# Side-chain recognition between a minibinder and a JAB domain-containing protein

The target was a JAB domain-containing protein from Bacteroidota.

Target sequence: MPATNLSITKPLWKKLIKELKKRGKGIRESGAFLLGNSLKKEVTEFICYDELDPNSLDTGIIVFDGDGYIPLWKICREKGLQVLADVHTHPGNWTGQSGPDKKHPMIAQAGHLALIVPHLATKRGQLLNNIGIHEYLGDKQWRTWETVSGKFIITDK

Starting binder sequence: MINETEEVLIRIAKKLKEEAEKKGKDKDEAEELLKKVLNYLMQSPDNPIEKALKVLQEFFEFVTKD

Modelled complex:
Amino acid sequence: MPATNLSITKPLWKKLIKELKKRGKGIRESGAFLLGNSLKKEVTEFICYDELDPNSLDTGIIVFDGDGYIPLWKICREKGLQVLADVHTHPGNWTGQSGPDKKHPMIAQAGHLALIVPHLATKRGQLLNNIGIHEYLGDKQWRTWETVSGKFIITDK
Amino acid sequence: MINETEEVLIRIAKKLKEEAEKKGKDKDEAEELLKKVLNYLMQSPDNPIEKALKVLQEFFEFVTKD
């Protein structure tokens, strides 16, 4: 069992998946920052990349501008939230990290989770068992967790 | 609550990015430096201001180097 778990409620997870699907339009990657209380390790909100950087999805892969971190910082400070994870979609069933994903963590802090949802978030049901879970360790090093590990938990409440 | 010191550091980082662009410095590297400042301010568990200042010093060197 991992020492710490990150959790999100099933209703919030379903809302996130719906937004990722909507913004992906069935043809492009989409993504979001997952926000919450870092002491409780509970995701309570999310903000999609294109809400912070309107052009981030335009090329079909995610290109998030450094300026987009400024409104993110402002939201986090105003709401008293921290970034606990990020999530983005891949077009197929592969949920590993590409070279660019590994080289360019969205949050370059040890312990940060990067989650990957397959099929541009267009599938249902069994997708909850097939999420990529990648922990940043610093220095562009990563650890991949199995879905059954309990590192990232979707709760019924 | 918005921290005034953080706001000043962010303003400086934005200005350094603008100066890098005017001087034709590598845009991707400037973006990464701005990201690093914000990542330390938002996420560093210890000494976020000090760590962000070190990145700003690095950013300044990047902008002024030939």

All structures and binding outcomes described here were computed, and none was measured.

## Helix 2 and the N-terminus

The first mutant of the binder carried E32→D + L34→Q + K35→D. E32 had grazed the target's H104, L34 had packed against G66 and D67, and K35 had lain against Y69 and M106 while hydrogen-bonding to the P105 backbone. Predicted binding was sharply reduced, so the starting design remained the template, the best design so far and the basis for each new mutant. No reliable pose emerged. Lost nonpolar surface and a new acid near the target's acidic D65 and D67 may both have contributed.

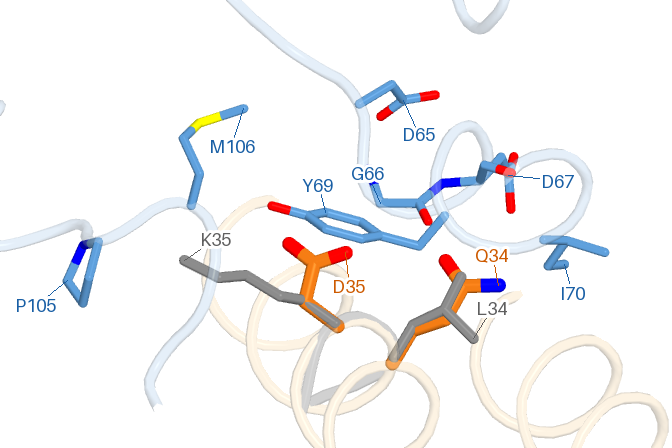
K35→D and L34→Q, laid onto the template's pose near G66, D67, Y69 and M106, with old side chains gray, new ones orange and target residues blue. These views use one predicted model apiece and draw its polar contacts as dashes; the discussion ignores those that don't recur across predictions.

In I2→V + E31→W, the original isoleucine had touched the target's W73, K74 and E78, and the glutamate had hydrogen-bonded to the G66 backbone. This mutant scored far below the template. V2 reached only W73, while W31 packed on G66 and Y69 without the hydrogen bond. The binder's K17 lost its salt bridge to D67 and L34 lost its packing, suggesting that the bulky indole displaced its neighbors, although the shorter V2 may share the blame.

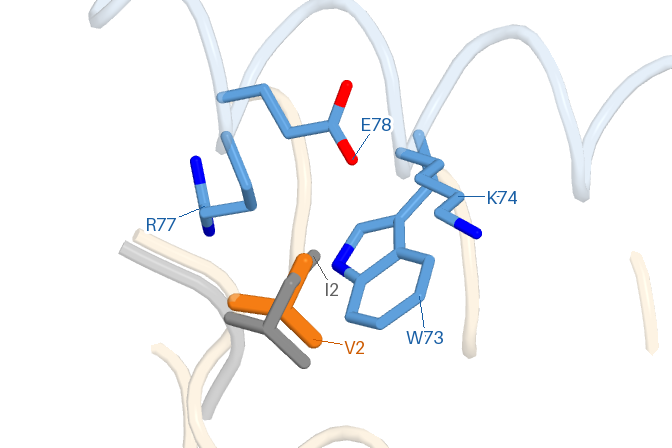
I2→V beside the target's W73, K74, R77 and E78.

## Polar contacts flanking the interface

K17→F replaced a helix 1 lysine that had formed a salt bridge with the target's D67. It was predicted to impair binding severely, and the complex could not be modelled with confidence. A phenyl ring cannot balance a carboxylate's charge, which probably explains the loss.

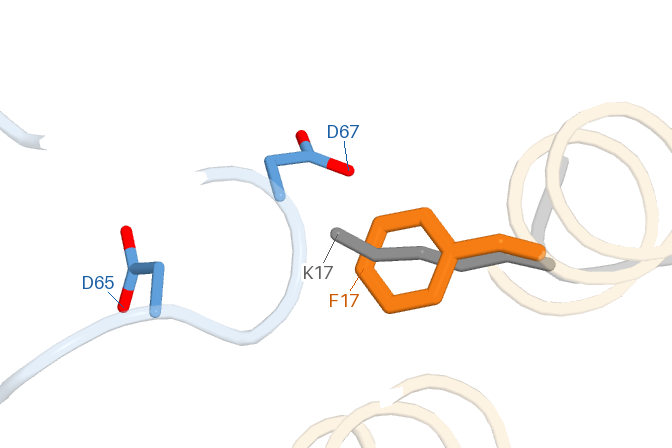
K17→F near the target's D65 and D67.

N39→M altered a helix 2 residue that had packed on the target's I107 and hydrogen-bonded to the A108 backbone. Predicted binding was essentially unchanged, and the template stayed. Methionine kept the I107 contact but gave up the hydrogen bond, while the binder's Q43 gained hydrogen bonding to Q109. These changes may have offset each other.

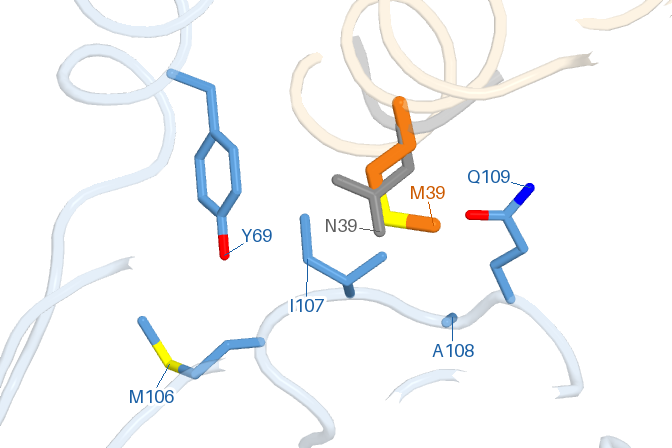
N39→M beside the target's M106, I107, A108 and Q109.

## Packing around Y69, I70 and W73 of the target

The next mutant, I2→A + K35→I, combined a change at the N-terminal contact with W73, K74 and E78 with another at the lysine touching Y69, P105 and M106. It scored below the template. A2 made no lasting contact, and the binder's M1 lost its backbone hydrogen bond to R77. I35 packed on G66 and Y69 but reached neither P105 nor M106. Both new side chains may have been too short.

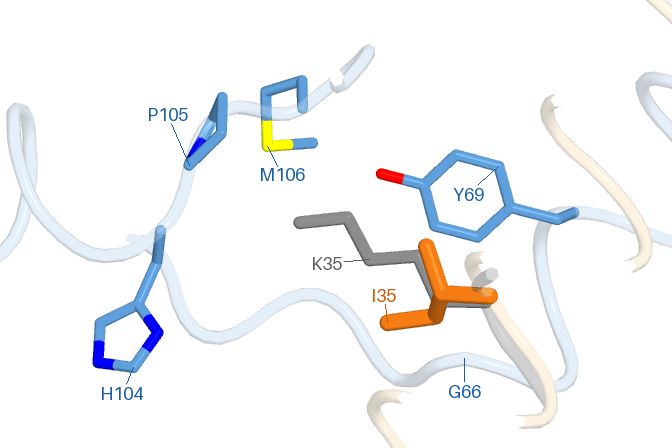
K35→I among the target's G66, Y69, P105 and M106.

K14→I changed a helix 1 residue that had rested against the target's I70. Predicted binding was greatly reduced. Isoleucine still touched I70, so the local contacts did not explain the result. Elsewhere the binder lost contacts from M1 to R77, I2 to E78 and L34 to D67, perhaps because a branched side chain shifted how it sat.

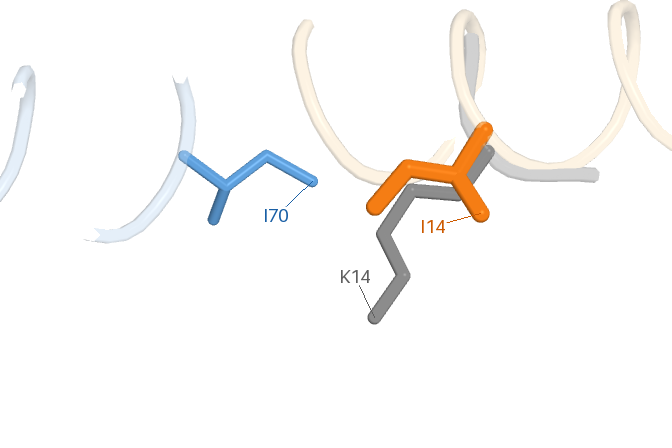
K14→I next to the target's I70.

K35→V tested the lysine facing the target's Y69, P105 and M106 on its own. The substitution was predicted to impair binding. Valine retained only Y69, and the neighboring L34 came away from G66 and D67, although K17 gained a salt bridge to D65. In this template, lysine's reach and its hydrogen bond to P105 appeared to matter.

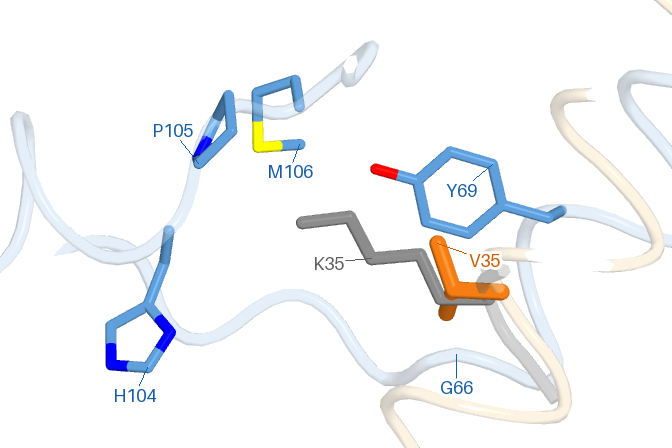
K35→V with the target's Y69, P105 and M106.

With M42→N, the substitution fell on a helix 2 methionine that had packed against the target's L72 and W73. The mutant scored far below the template and yielded no dependable pose. Asparagine is shorter and polar, so it probably could neither fill this hydrophobic site nor make up for the water its amide would shed there.

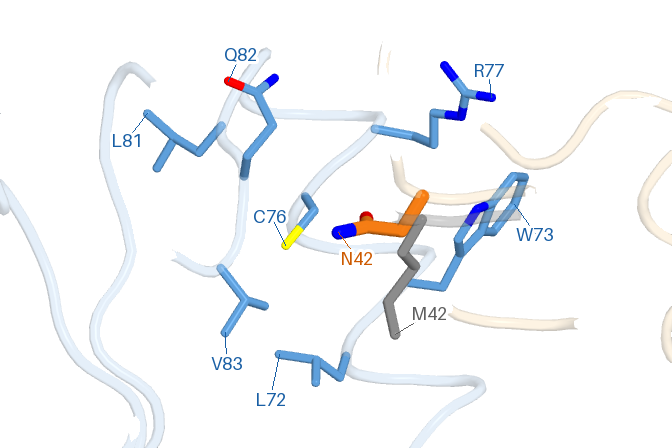
M42→N facing the target's L72, W73, C76 and V83.

I10→V removed one carbon from a helix 1 side chain lying against the target's I70 and W73. Predicted binding was improved, and this mutant became the template. Valine kept both contacts, and the binder's K17 now packed against D67 as well as pairing with its charge. The smaller residue may have let helix 1 settle more comfortably.

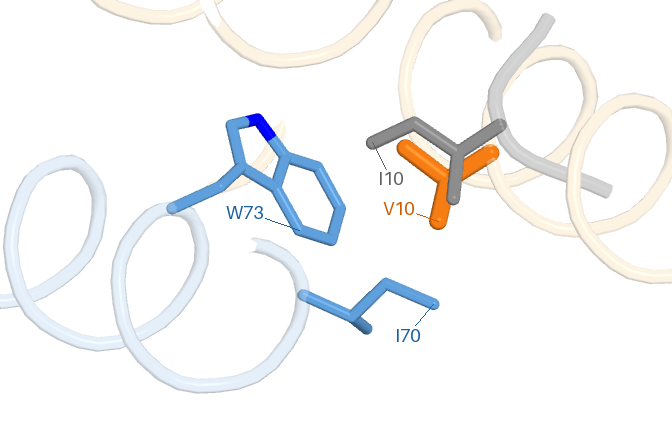
I10→V against the target's I70 and W73.

## The acidic patch and the I107 loop

K17→F was tried again in the new template, where the lysine had formed salt bridges with the target's D65 and D67. The mutant scored far below that template. Phenylalanine merely brushed D67, supporting the inference that this patch needed a positive partner.

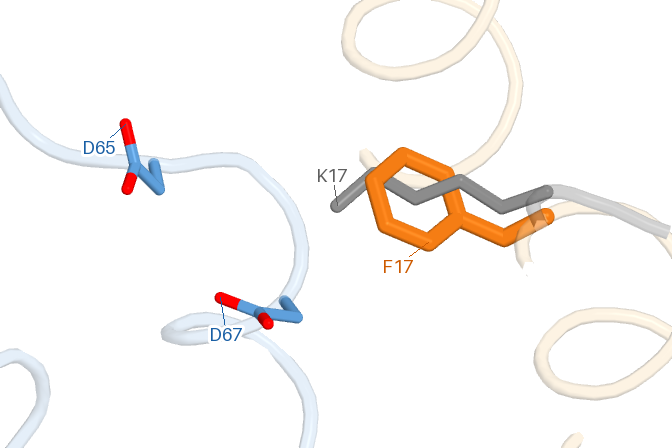
K17→F opposite the target's D65 and D67.

E21→K + N39→M paired a helix 1 position that had made no lasting target contact with the asparagine that had touched I107 and A108. The pair was predicted to improve binding and was carried forward. K21 stayed clear of the target, M39 packed on I107 and A108, and Q43 hydrogen-bonded to Q109, while L41 lost its backbone hydrogen bond to R77. Since N39→M alone had been neutral in the earlier template, the gain may have involved the charge reversal at position 21 or the presence of V10.

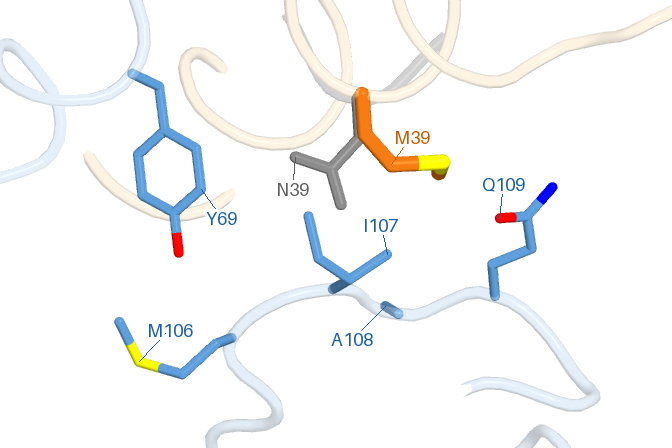
N39→M along the target's I107, A108 and Q109.

In K35→V + L38→M, the lysine had been packing on the target's Y69, and the leucine on Y69, I70 and W73. Predicted binding was about the same, and neither substitution was kept. M38 preserved leucine's contacts, and V35 touched G66 and Y69. Valine's earlier penalty was not evident, possibly because M38 compensated or because K35 had already lost contact with M106 and P105 in this template.

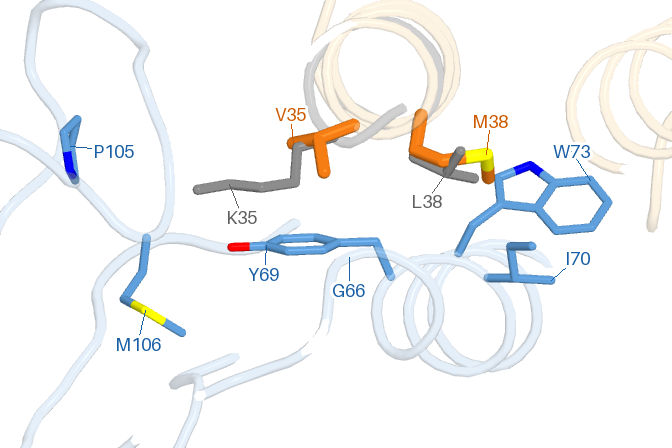
L38→M and K35→V near the target's G66, Y69, I70 and W73.

## The rim of the interface

The mutant M1→G + E31→N + P45→V changed three outlying residues. M1 had only grazed the target's R77, E31 had hydrogen-bonded to the G66 backbone close to the like-charged D65, and P45 had made no steady contact. It scored above the template and replaced it. G1 formed a backbone hydrogen bond to R77, N31 kept the G66 hydrogen bond and added packing, and V45 brushed Q109. The binder's E32 also gained a hydrogen bond to H104. Relief of repulsion from D65 was a plausible cause, though no substitution was tested alone.

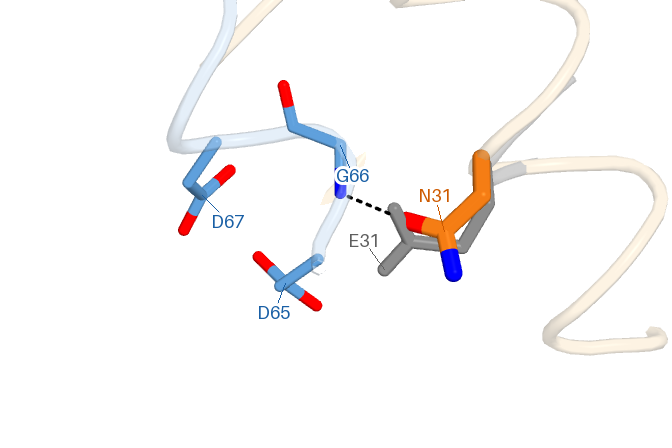
E31→N beside the target's D65, G66 and D67.

E4→K reversed a charge in helix 1 at a position with no persistent target contact. Predicted binding was effectively unchanged, so E4 stayed. The lysine found no partner either, as might be expected outside the interface.

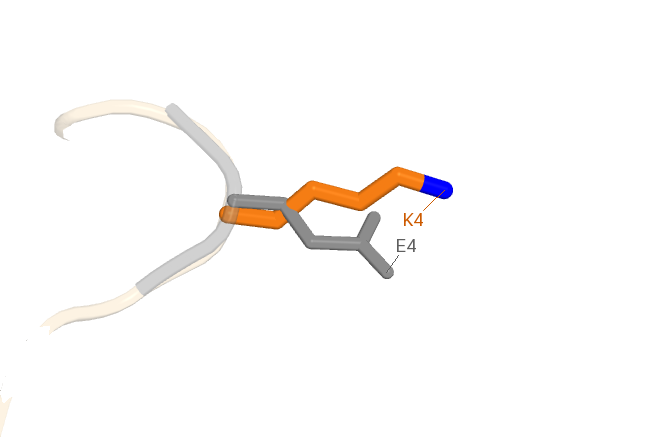
E4→K, with no target residue near enough to be drawn.

In E7→L + S44→D + F62→L, E7 had brushed the target's W73, S44 had hydrogen-bonded to the target's S38, and F62 in helix 3 had stayed out of contact. The mutant scored about level with the template and was not adopted. L7 only brushed W73 in turn, L62 remained clear, and D44 kept the hydrogen bond while adding packing on Q82. With the existing interactions largely preserved, there was probably little to change the outcome.

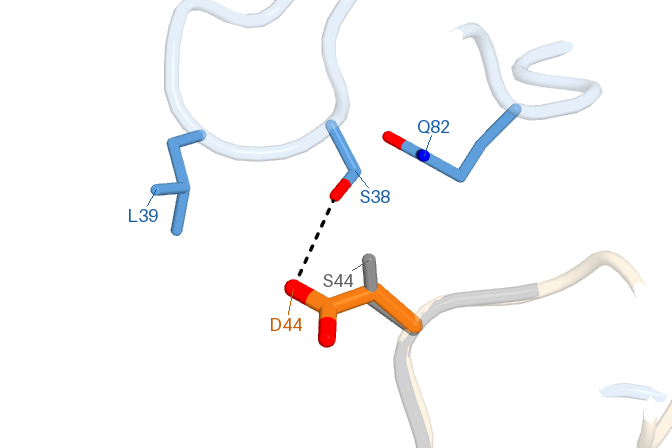
S44→D near the target's S38, L39 and Q82.

## The surface around W73 and R77 of the target

E6→L + L38→M + S44→I came next. E6 had hydrogen-bonded to the target's W73 and formed a salt bridge with R77, L38 had packed on Y69, I70 and W73, and S44 had hydrogen-bonded to the target's S38. Predicted binding showed no clear change, and the template was retained. L6 scarcely reached W73 or R77, and the binder's G1 and I2 lost contacts. M38 matched leucine's packing, while I44 packed on Q82 and made a backbone hydrogen bond to Q109. Gains in that loop may have balanced the N-terminal losses.

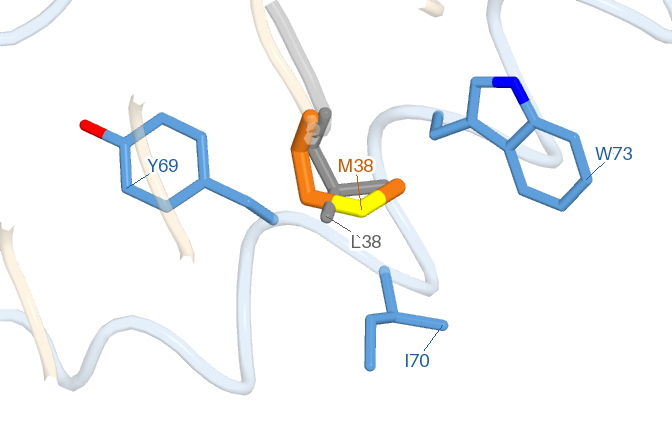
L38→M against the target's Y69, I70 and W73.

E6→K + L38→Y altered the same glutamate, paired with W73 and R77, and the same leucine, seated against Y69, I70 and W73. This combination was predicted to impair binding greatly. K6 only packed on W73, Y38 lost its W73 contact, and G1 and I2 again lost contacts, although the binder's E7 took over the salt bridge to R77. Because losing E6 had been tolerated in the previous mutant, the likelier causes were a positive charge near R77, an oversized ring at position 38, or both.

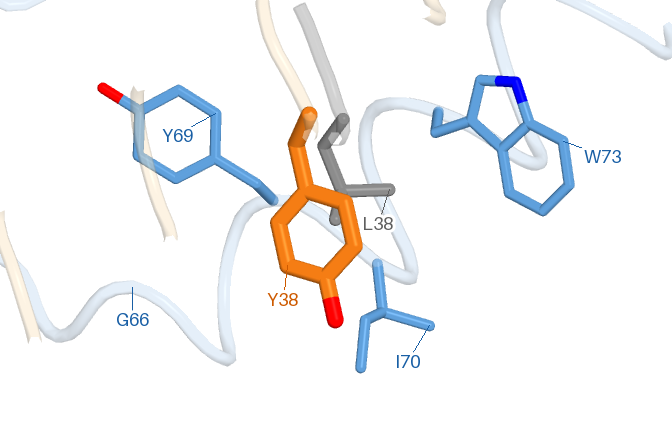
L38→Y with the target's G66, Y69, I70 and W73.

## What the target favored in a binder

The best design carried M1→G + I10→V + E21→K + E31→N + N39→M + P45→V. Its predicted binding was greatly improved over the starting design, and its interface was modelled with confidence.

Final binder sequence: GINETEEVLVRIAKKLKEEAKKKGKDKDEANELLKKVLMYLMQSVDNPIEKALKVLQEFFEFVTKD

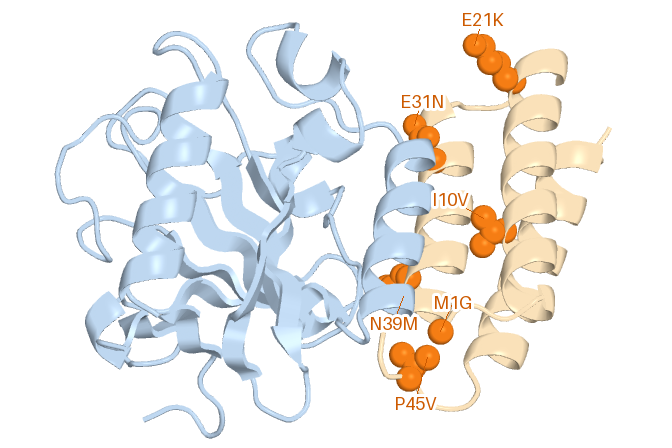
The final complex, with the target pale blue, the binder pale orange and the side chains that differ from the start shown as orange spheres.

The predictions favored a nonpolar center against the target's Y69, I70, L72 and W73. In the binder, this meant valine over isoleucine at position 10, leucine or methionine at 38, and methionine at 42. Isoleucine at 2 extended the packing along W73, and methionine at 39 was accommodated against I107 and A108.

Around that center, they favored lysine at 17 facing the target's D65 and D67, and lysine at 14 along I70. Lysine was also the safer choice at 35, although valine was tolerated in a later combination. The best design had a neutral hydrogen-bonding amide at 31 and kept E6 against R77 and Q43 against V83 and Q109. Positions 4, 7, 44 and 62 appeared permissive.

The clearest things to avoid, by these predictions, were phenylalanine at 17, isoleucine at 14 and a short polar residue at 42. Large aromatics at 31 or 38, shorter residues at 2, lysine at 6, glutamine at 34 and aspartate at 32 or 35 were also suspect, but they were tested only in combinations.